The surface this binder covers on 2-amino-4-hydroxy-6-hydroxymethyldihydropteridine pyrophosphokinase, from a Leptospiraceae bacterium, consists of a leucine-rich stretch of helix, the loop that follows it and the edge of a neighbouring helix. The binder is a 63-residue miniprotein. All structures here are computed, and every statement about binding is a prediction from a modeled interface, not a measurement.

Target sequence: MNPDKLCLISLGSNIGNRVHYIHQAELLISLHPEIQIEKKSSLLETKALEVTNQPDFINSVMKIRTHLAPECLLGVFQNIEFKIGRIKRFEKGPREIDIDLLYFSDFRINTNALTIPHHSLFTRPFIRKLIQEIGEETIYSKIGDLEHA

Starting binder: MSEEERLMRYGESFRKTFRHLRGEGFDLTFEEAVEQTIELTGAIPTKKEIKFWRKIYDEVVNQ

A model of the two together, with the target as the first chain:
Amino acid sequence: MNPDKLCLISLGSNIGNRVHYIHQAELLISLHPEIQIEKKSSLLETKALEVTNQPDFINSVMKIRTHLAPECLLGVFQNIEFKIGRIKRFEKGPREIDIDLLYFSDFRINTNALTIPHHSLFTRPFIRKLIQEIGEETIYSKIGDLEHA
Amino acid sequence: MSEEERLMRYGESFRKTFRHLRGEGFDLTFEEAVEQTIELTGAIPTKKEIKFWRKIYDEVVNQ
Repeated sequence: MNPDKLCLISLGSNIGNRVHYIHQAELLISLHPEIQIEKKSSLLETKALEVTNQPDFINSVMKIRTHLAPECLLGVFQNIEFKIGRIKRFEKGPREIDIDLLYFSDFRINTNALTIPHHSLFTRPFIRKLIQEIGEETIYSKIGDLEHA
Repeated sequence: MSEEERLMRYGESFRKTFRHLRGEGFDLTFEEAVEQTIELTGAIPTKKEIKFWRKIYDEVVNQ
């Protein structure tokens, strides 16, 4: 079976050296021998929506390809989130980076661990903007049918 | 994936990992560089891959 599944992911950070944490996550993703990065969006600063005393987020989206199953890919991302604070020369705190799996080819997954398509595709306008930036806005035609199902 | 394709992809994963850590100031032995690559990627090398990674390590150290 050809492992070339299209995936869209988001990276987010709102504590510490946010750009640095985003770049660390991009690096660790690029090191994985079973993930190919095809496109990265620019970084976008957005306001924290919940409480006024939280720092603003830096966000990006990436287009990747992989033969990993969605749950395996989620595990890779969770491991990256955990490990970002371990490298001595970086700021600590693996909770300073969020990696979300937004879209995985035409898969629809709704388990306790994983919801694909991810809700942020519908609830966060900046995500749509970043997906348009990397040329993947046509997914919205495909996933928009979810509301009519 | 063919054995040759795997050797090259996993070899490049090791090369990227070691170069990055060395650039950050970590002075790793070969054994430590292998361990870090396995930890970061979850990939466990074969004996043939370890021999290839040794060659990569020596190349990077000598650049």

In the starting model, the binder's first helix runs past target Leu27, Leu31, Pro33 and Glu34, while its second helix meets target Leu28, Leu31, His32, Pro33, Lys83 and Arg86. Each round mutates the binder and compares the result with the parent sequence, the best design so far.

Round 1 combines Ser13Gly in the first helix with Glu39Gln in the second, and predicted binding is sharply reduced. In the parent, Ser13 hydrogen-bonds to the backbone of target Leu31 and rests against target Pro33, while Glu39 forms salt bridges with target Lys83 and Arg86. Glycine removes the hydroxyl and glutamine removes the charge. The variant cannot be placed reliably on the target, and this round cannot separate the two effects.

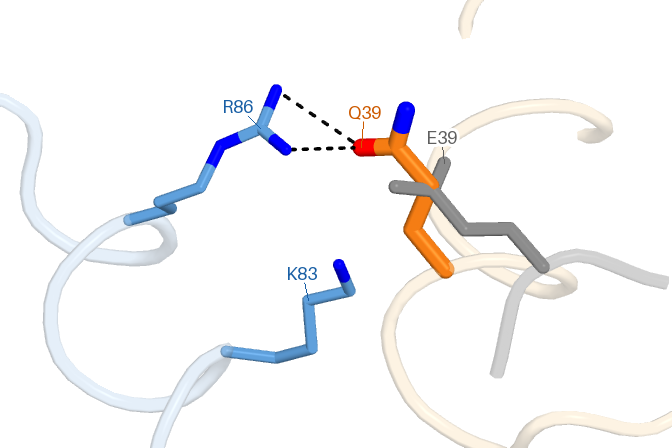
Glu39Gln beside target Lys83 and Arg86, with the old side chain gray, the new one orange and target residues blue. Here and below, any dashes link polar atoms that lie close in one sampled model; the description keeps to bonds found in a majority of the models.

Round 2 pairs Arg9Trp with Glu24Gly, both in the first helix. The variant underperforms badly in silico. Arg9 only grazes target Pro33 and His67, and Glu24 has no lasting contact, yet the binding mode becomes uncertain. A bulky ring may fit poorly at position 9, or glycine may loosen the helix.

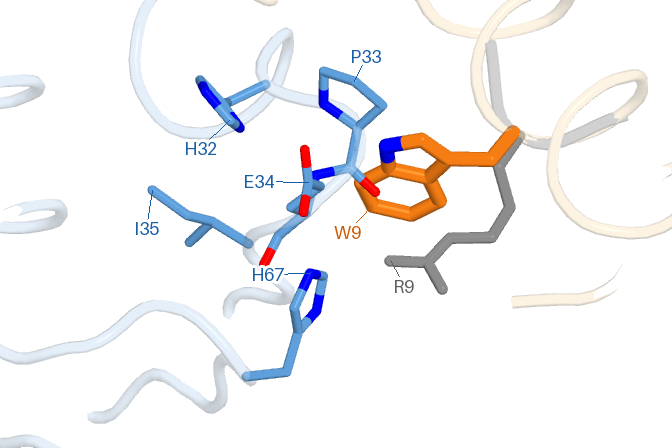
Arg9Trp, overlaid on the parent's pose, near target Pro33, Glu34 and His67.

Round 3 tries Ala43Val, in the loop after the second helix, and predicted binding is essentially unchanged. Valine touches target Pro33 just as alanine does, while nearby binder Thr41 loses its backbone hydrogen bond and packing with target His32. The extra carbons bring no net gain, so alanine stays.

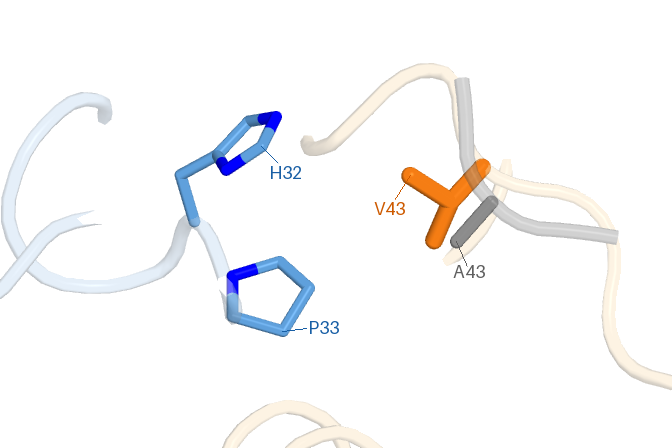
Ala43Val with target His32 and Pro33.

With Arg9Lys alone in round 4, predicted binding falls steeply. Lysine keeps the positive charge, but the model no longer settles on a pose. Arginine's faint contacts with target Pro33 and His67 do not explain so large an effect, though its longer reach and flat guanidinium group may matter.

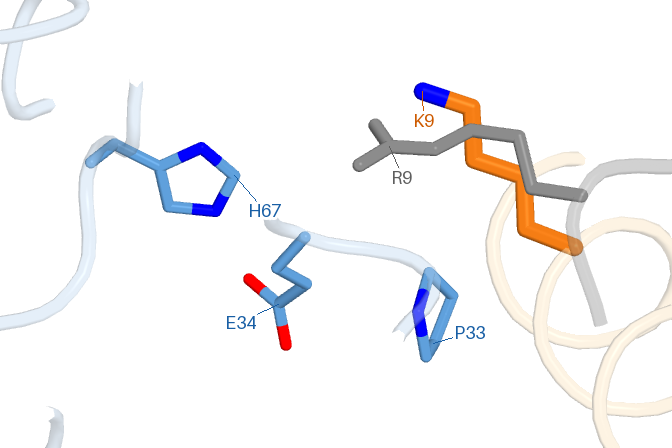
Arg9Lys near target Pro33, Glu34 and His67.

Round 5 tests Ser13Ala, which underperforms the parent in silico. Alanine still lies against target Pro33 but cannot hydrogen-bond to the backbone of target Leu31. Since the two side chains differ only by a hydroxyl, that bond is the likely source of serine's advantage.

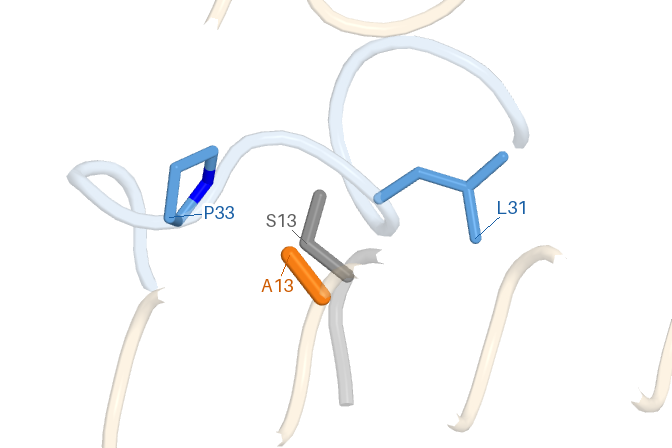
Ser13Ala with target Leu31 and Pro33.

Round 6 makes Ser13Glu, and predicted binding is greatly reduced. No dependable pose remains. Glutamate is longer than serine and, when charged, cannot donate a hydrogen bond to a backbone carbonyl. It probably crowds the space by target Leu31 and Pro33 while bringing an unpaired charge into it.

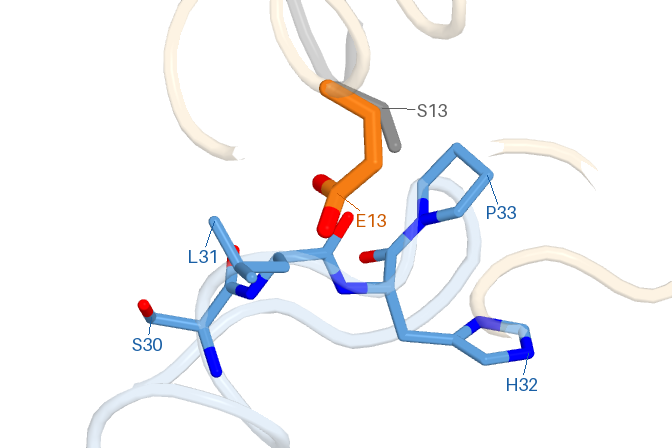
Ser13Glu, overlaid on the parent's pose, near target Leu31, His32 and Pro33.

Round 7 introduces Phe26Lys in the loop between the first two helices. Predicted binding is improved. Neither side chain makes steady contact with the target, but binder Thr17 now packs against target Leu31. The loop change may subtly reposition the first helix, although the contacts do not establish how. This variant becomes the parent sequence.

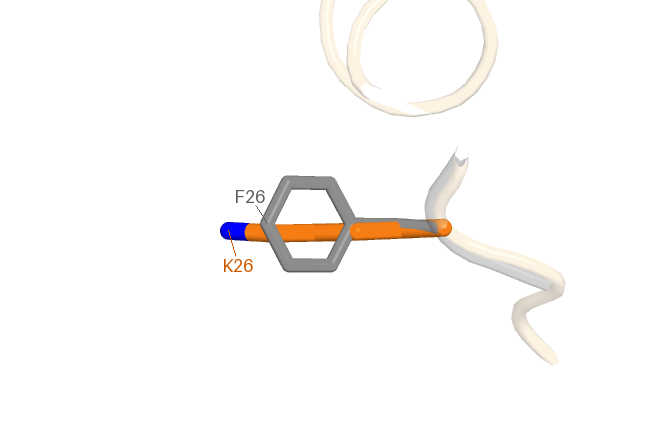
Phe26Lys, with the previous binder overlaid on the new pose and no target residue close enough to draw.

Arg9His, in round 8, underperforms by a wide margin in silico. In the current parent, Arg9 forms a salt bridge with target Asp4, and with histidine the binder has no well-defined placement. Histidine is short and mostly neutral, so it would be a poor partner for the aspartate. Given the lysine result, arginine's shape probably matters as well as its charge.

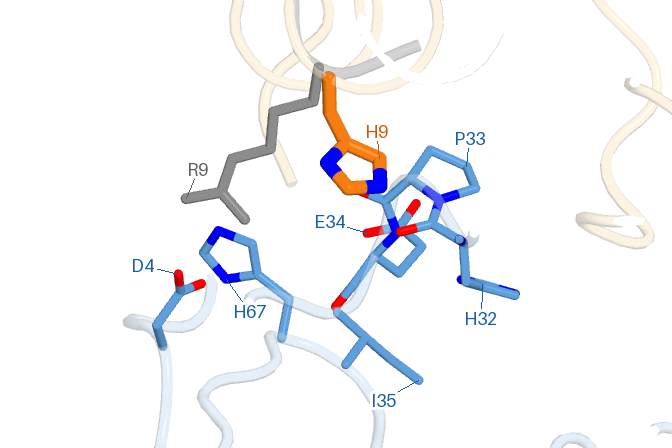
Arg9His, overlaid on the parent's pose, near target Asp4, Pro33 and His67.

Round 9 applies Ala43Val to the parent carrying Lys26, and predicted binding stays about level. Valine keeps the contact with target Pro33, but binder Thr17 loses touch with target Leu31, and binder Thr41 with target His32. Small contacts can evidently shift without moving the overall prediction. The mutation is not kept.

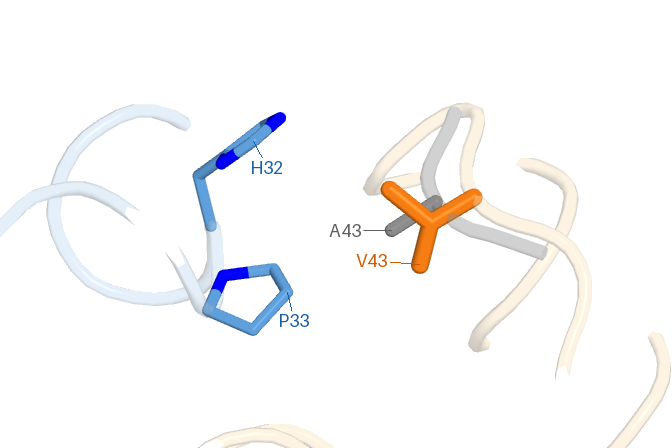
Ala43Val next to target His32 and Pro33.

In round 10, Arg19Leu in the first helix leaves predicted binding effectively unchanged. Neither residue engages the target, which plausibly explains why trading a charged side chain for a hydrophobic one matters so little. The parent keeps Arg19.

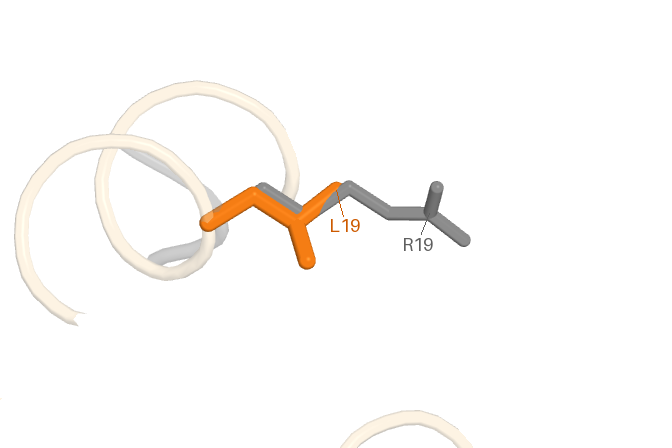
Arg19Leu, with no target residue close enough to draw.

Round 11 places Ala33Met in the binder's second helix, and predicted binding is reduced. This position has no stable contact with the target before or after, so the interface offers no direct explanation. The larger side chain might disturb the binder's own packing.

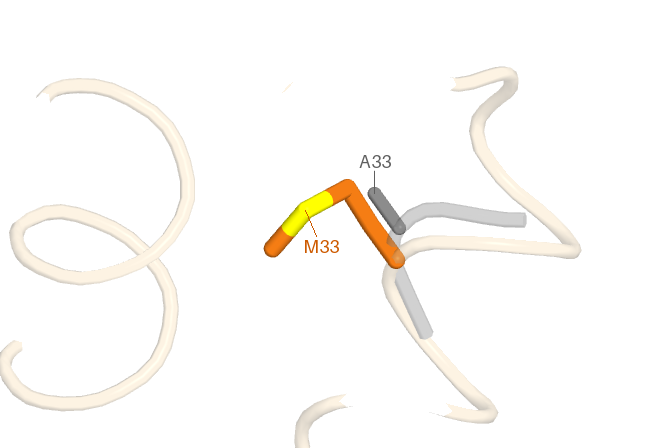
Ala33Met, with the parent overlaid on the new pose and no target residue close enough to draw.

Tyr10Phe, the first-helix mutation of round 12, underperforms in silico. Both rings sit against target Pro33 and Glu34, but only tyrosine can hydrogen-bond to that glutamate. As at binder position 13, removing a hydroxyl preserves the packing and still carries a cost, which suggests that the polar bond is useful.

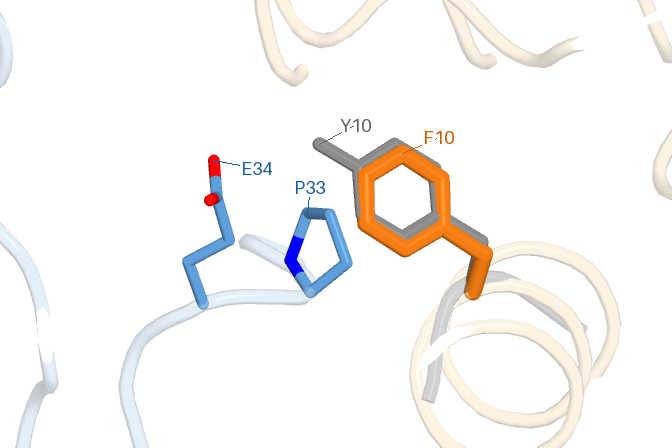
Tyr10Phe with target Pro33 and Glu34.

Round 13 joins Tyr10Arg to Leu40Glu in the second helix. Predicted binding drops heavily, and the pose becomes unreliable. Arginine could in principle pair with target Glu34, but it gives up the ring that covers target Pro33. Glutamate puts a charge where Leu40 makes a hydrophobic contact with target Leu28. Either change, or both, could be responsible.

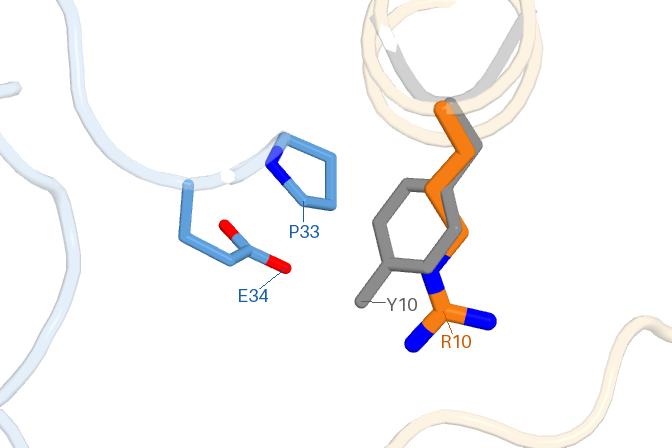
Tyr10Arg, overlaid on the parent's pose, with target Pro33 and Glu34.

Round 14 brings together Arg9Thr and Ser13Asn, and the pair performs far below the parent in silico. The model finds no convincing arrangement. Threonine cannot replace the salt bridge to target Asp4, and asparagine, although a hydrogen-bond donor, may be too large for serine's place beside target Leu31. Their separate effects are unknown.

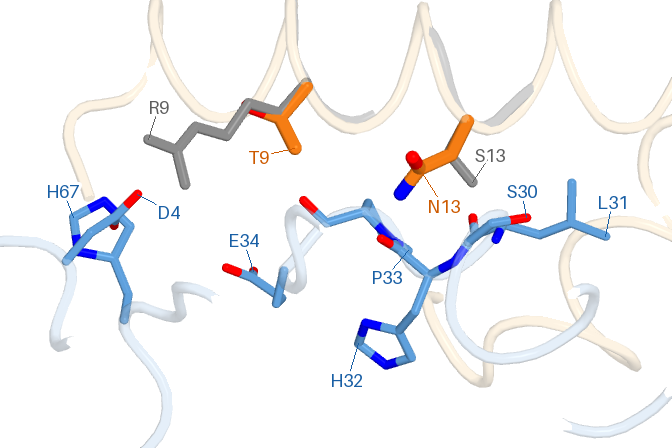
Arg9Thr and Ser13Asn, overlaid on the parent's pose, near target Asp4, Leu31 and Pro33.

For Lys16Val with Ala43Tyr, in round 15, predicted binding is strongly reduced. In the parent, Lys16 of the first helix brushes target Ser30 and Leu31, and Ala43 meets target Pro33. The variant's placement is uncertain. Branched valine is less suited to a helix, and tyrosine may overfill the space at position 43, but neither is tested alone.

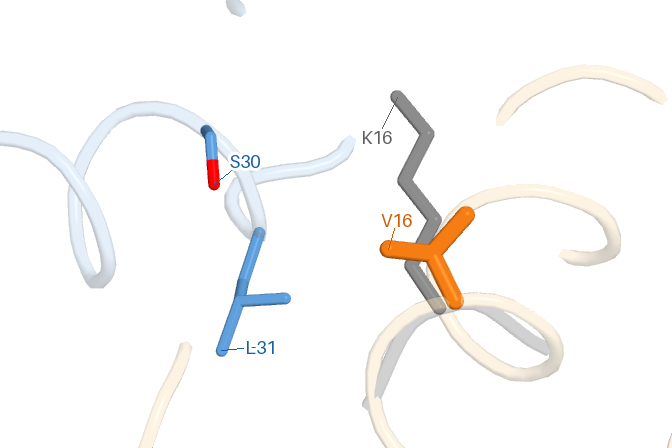
Lys16Val, overlaid on the parent's pose, near target Ser30 and Leu31.

Round 16 combines Arg15Lys in the first helix with Thr37Trp in the second, and the variant outperforms the parent in silico. Position 15 stays clear of the target. Thr37 has no steady contact either, but tryptophan reaches target Pro33, and binder Lys16 now lies more firmly against target Leu31. Aromatic rings pack well against proline, making tryptophan a plausible contributor, although the gain can only be assigned to the pair. Both mutations enter the parent sequence.

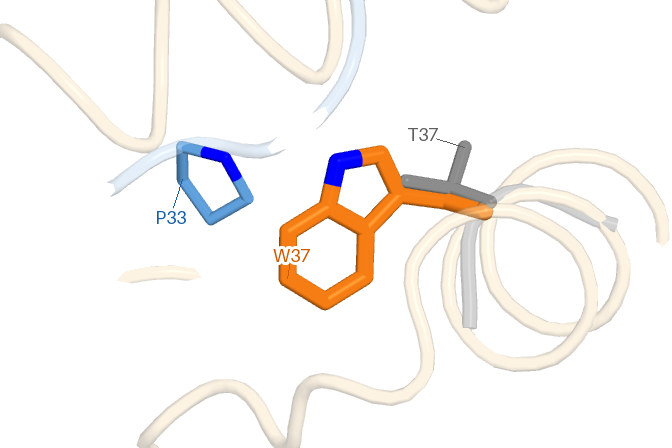
Thr37Trp with target Pro33.

Round 17 tests Ser13Gly by itself, and predicted binding is severely reduced, leaving no trustworthy pose. Glycine gives up both the hydrogen bond to target Leu31 and the side-chain contact with target Pro33, and it makes a helix more flexible. That may be why it costs more than alanine does. It could also account for round 1, leaving the effect of Glu39Gln unresolved.

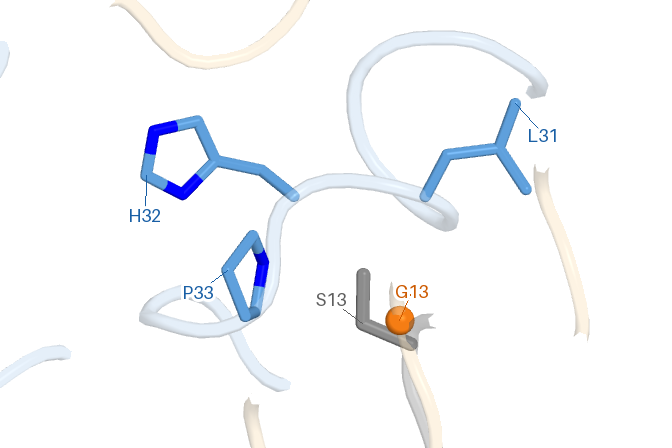
Ser13Gly near target Leu31, His32 and Pro33.

Round 18 combines the reversion Lys26Phe with Ala43Val, and the variant underperforms in silico. Position 26 remains out of contact. Valine touches target His32 as well as Pro33, but binder Thr17 and Thr41 both lose their packing against target Leu31. The earlier single mutations point toward the reversion as the cause, though neither change is isolated in this parent.

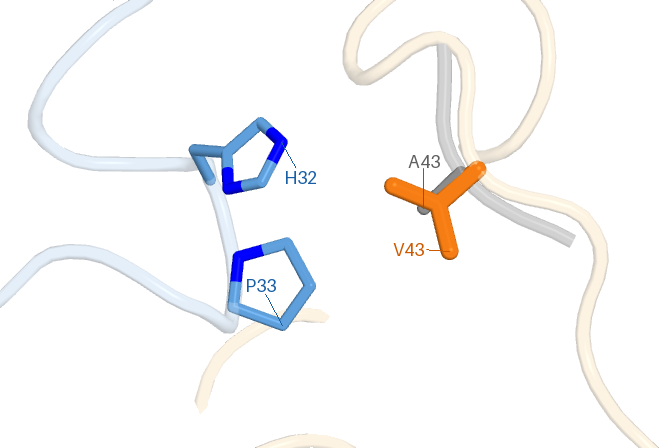
Ala43Val beside target His32 and Pro33.

The best design is therefore the parent from round 16, carrying Arg15Lys, Phe26Lys and Thr37Trp. Its predicted binding is greatly improved over the start, and its interface is modeled with confidence.

Final binder: MSEEERLMRYGESFKKTFRHLRGEGKDLTFEEAVEQWIELTGAIPTKKEIKFWRKIYDEVVNQ

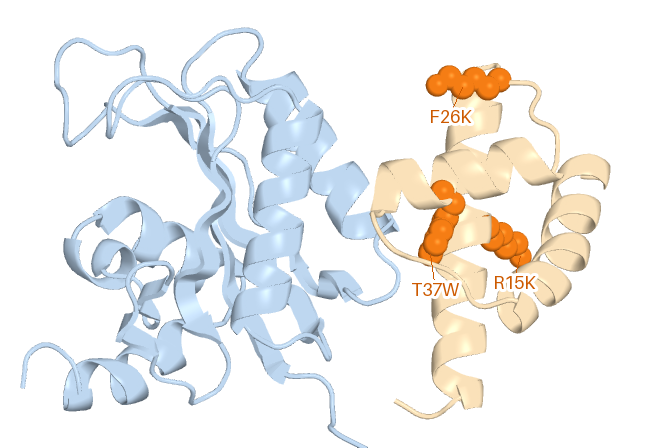
The final complex, with the target pale blue, the binder pale orange and side chains that differ from the start as orange spheres.

For this target, the predictions favor a binder that surrounds Pro33 and covers the nearby leucines. Binder Tyr10, Ser13, Trp37, Thr41 and Ala43 gather around that proline. Binder Lys16, Thr17 and Thr41 cover target Leu31, while binder His20 meets target Leu27 and binder Leu40 meets target Leu28. Binder Glu39 adds a backbone hydrogen bond to target Lys83.

The clearest preferences lie in the binder's first helix: arginine at 9 to reach target Asp4, tyrosine at 10 to pack and hydrogen-bond with target Glu34, and a small serine at 13 to bond with the backbone of target Leu31. Lysine is favored over phenylalanine at 26, and tryptophan at 37 is favored in combination with Lys15. Alanine is enough at 43, and position 19 tolerates leucine. The predictions argue against replacing Arg9, even with lysine, against removing the hydroxyl at 10 or 13, against glutamate at 13, and against methionine at binder position 33.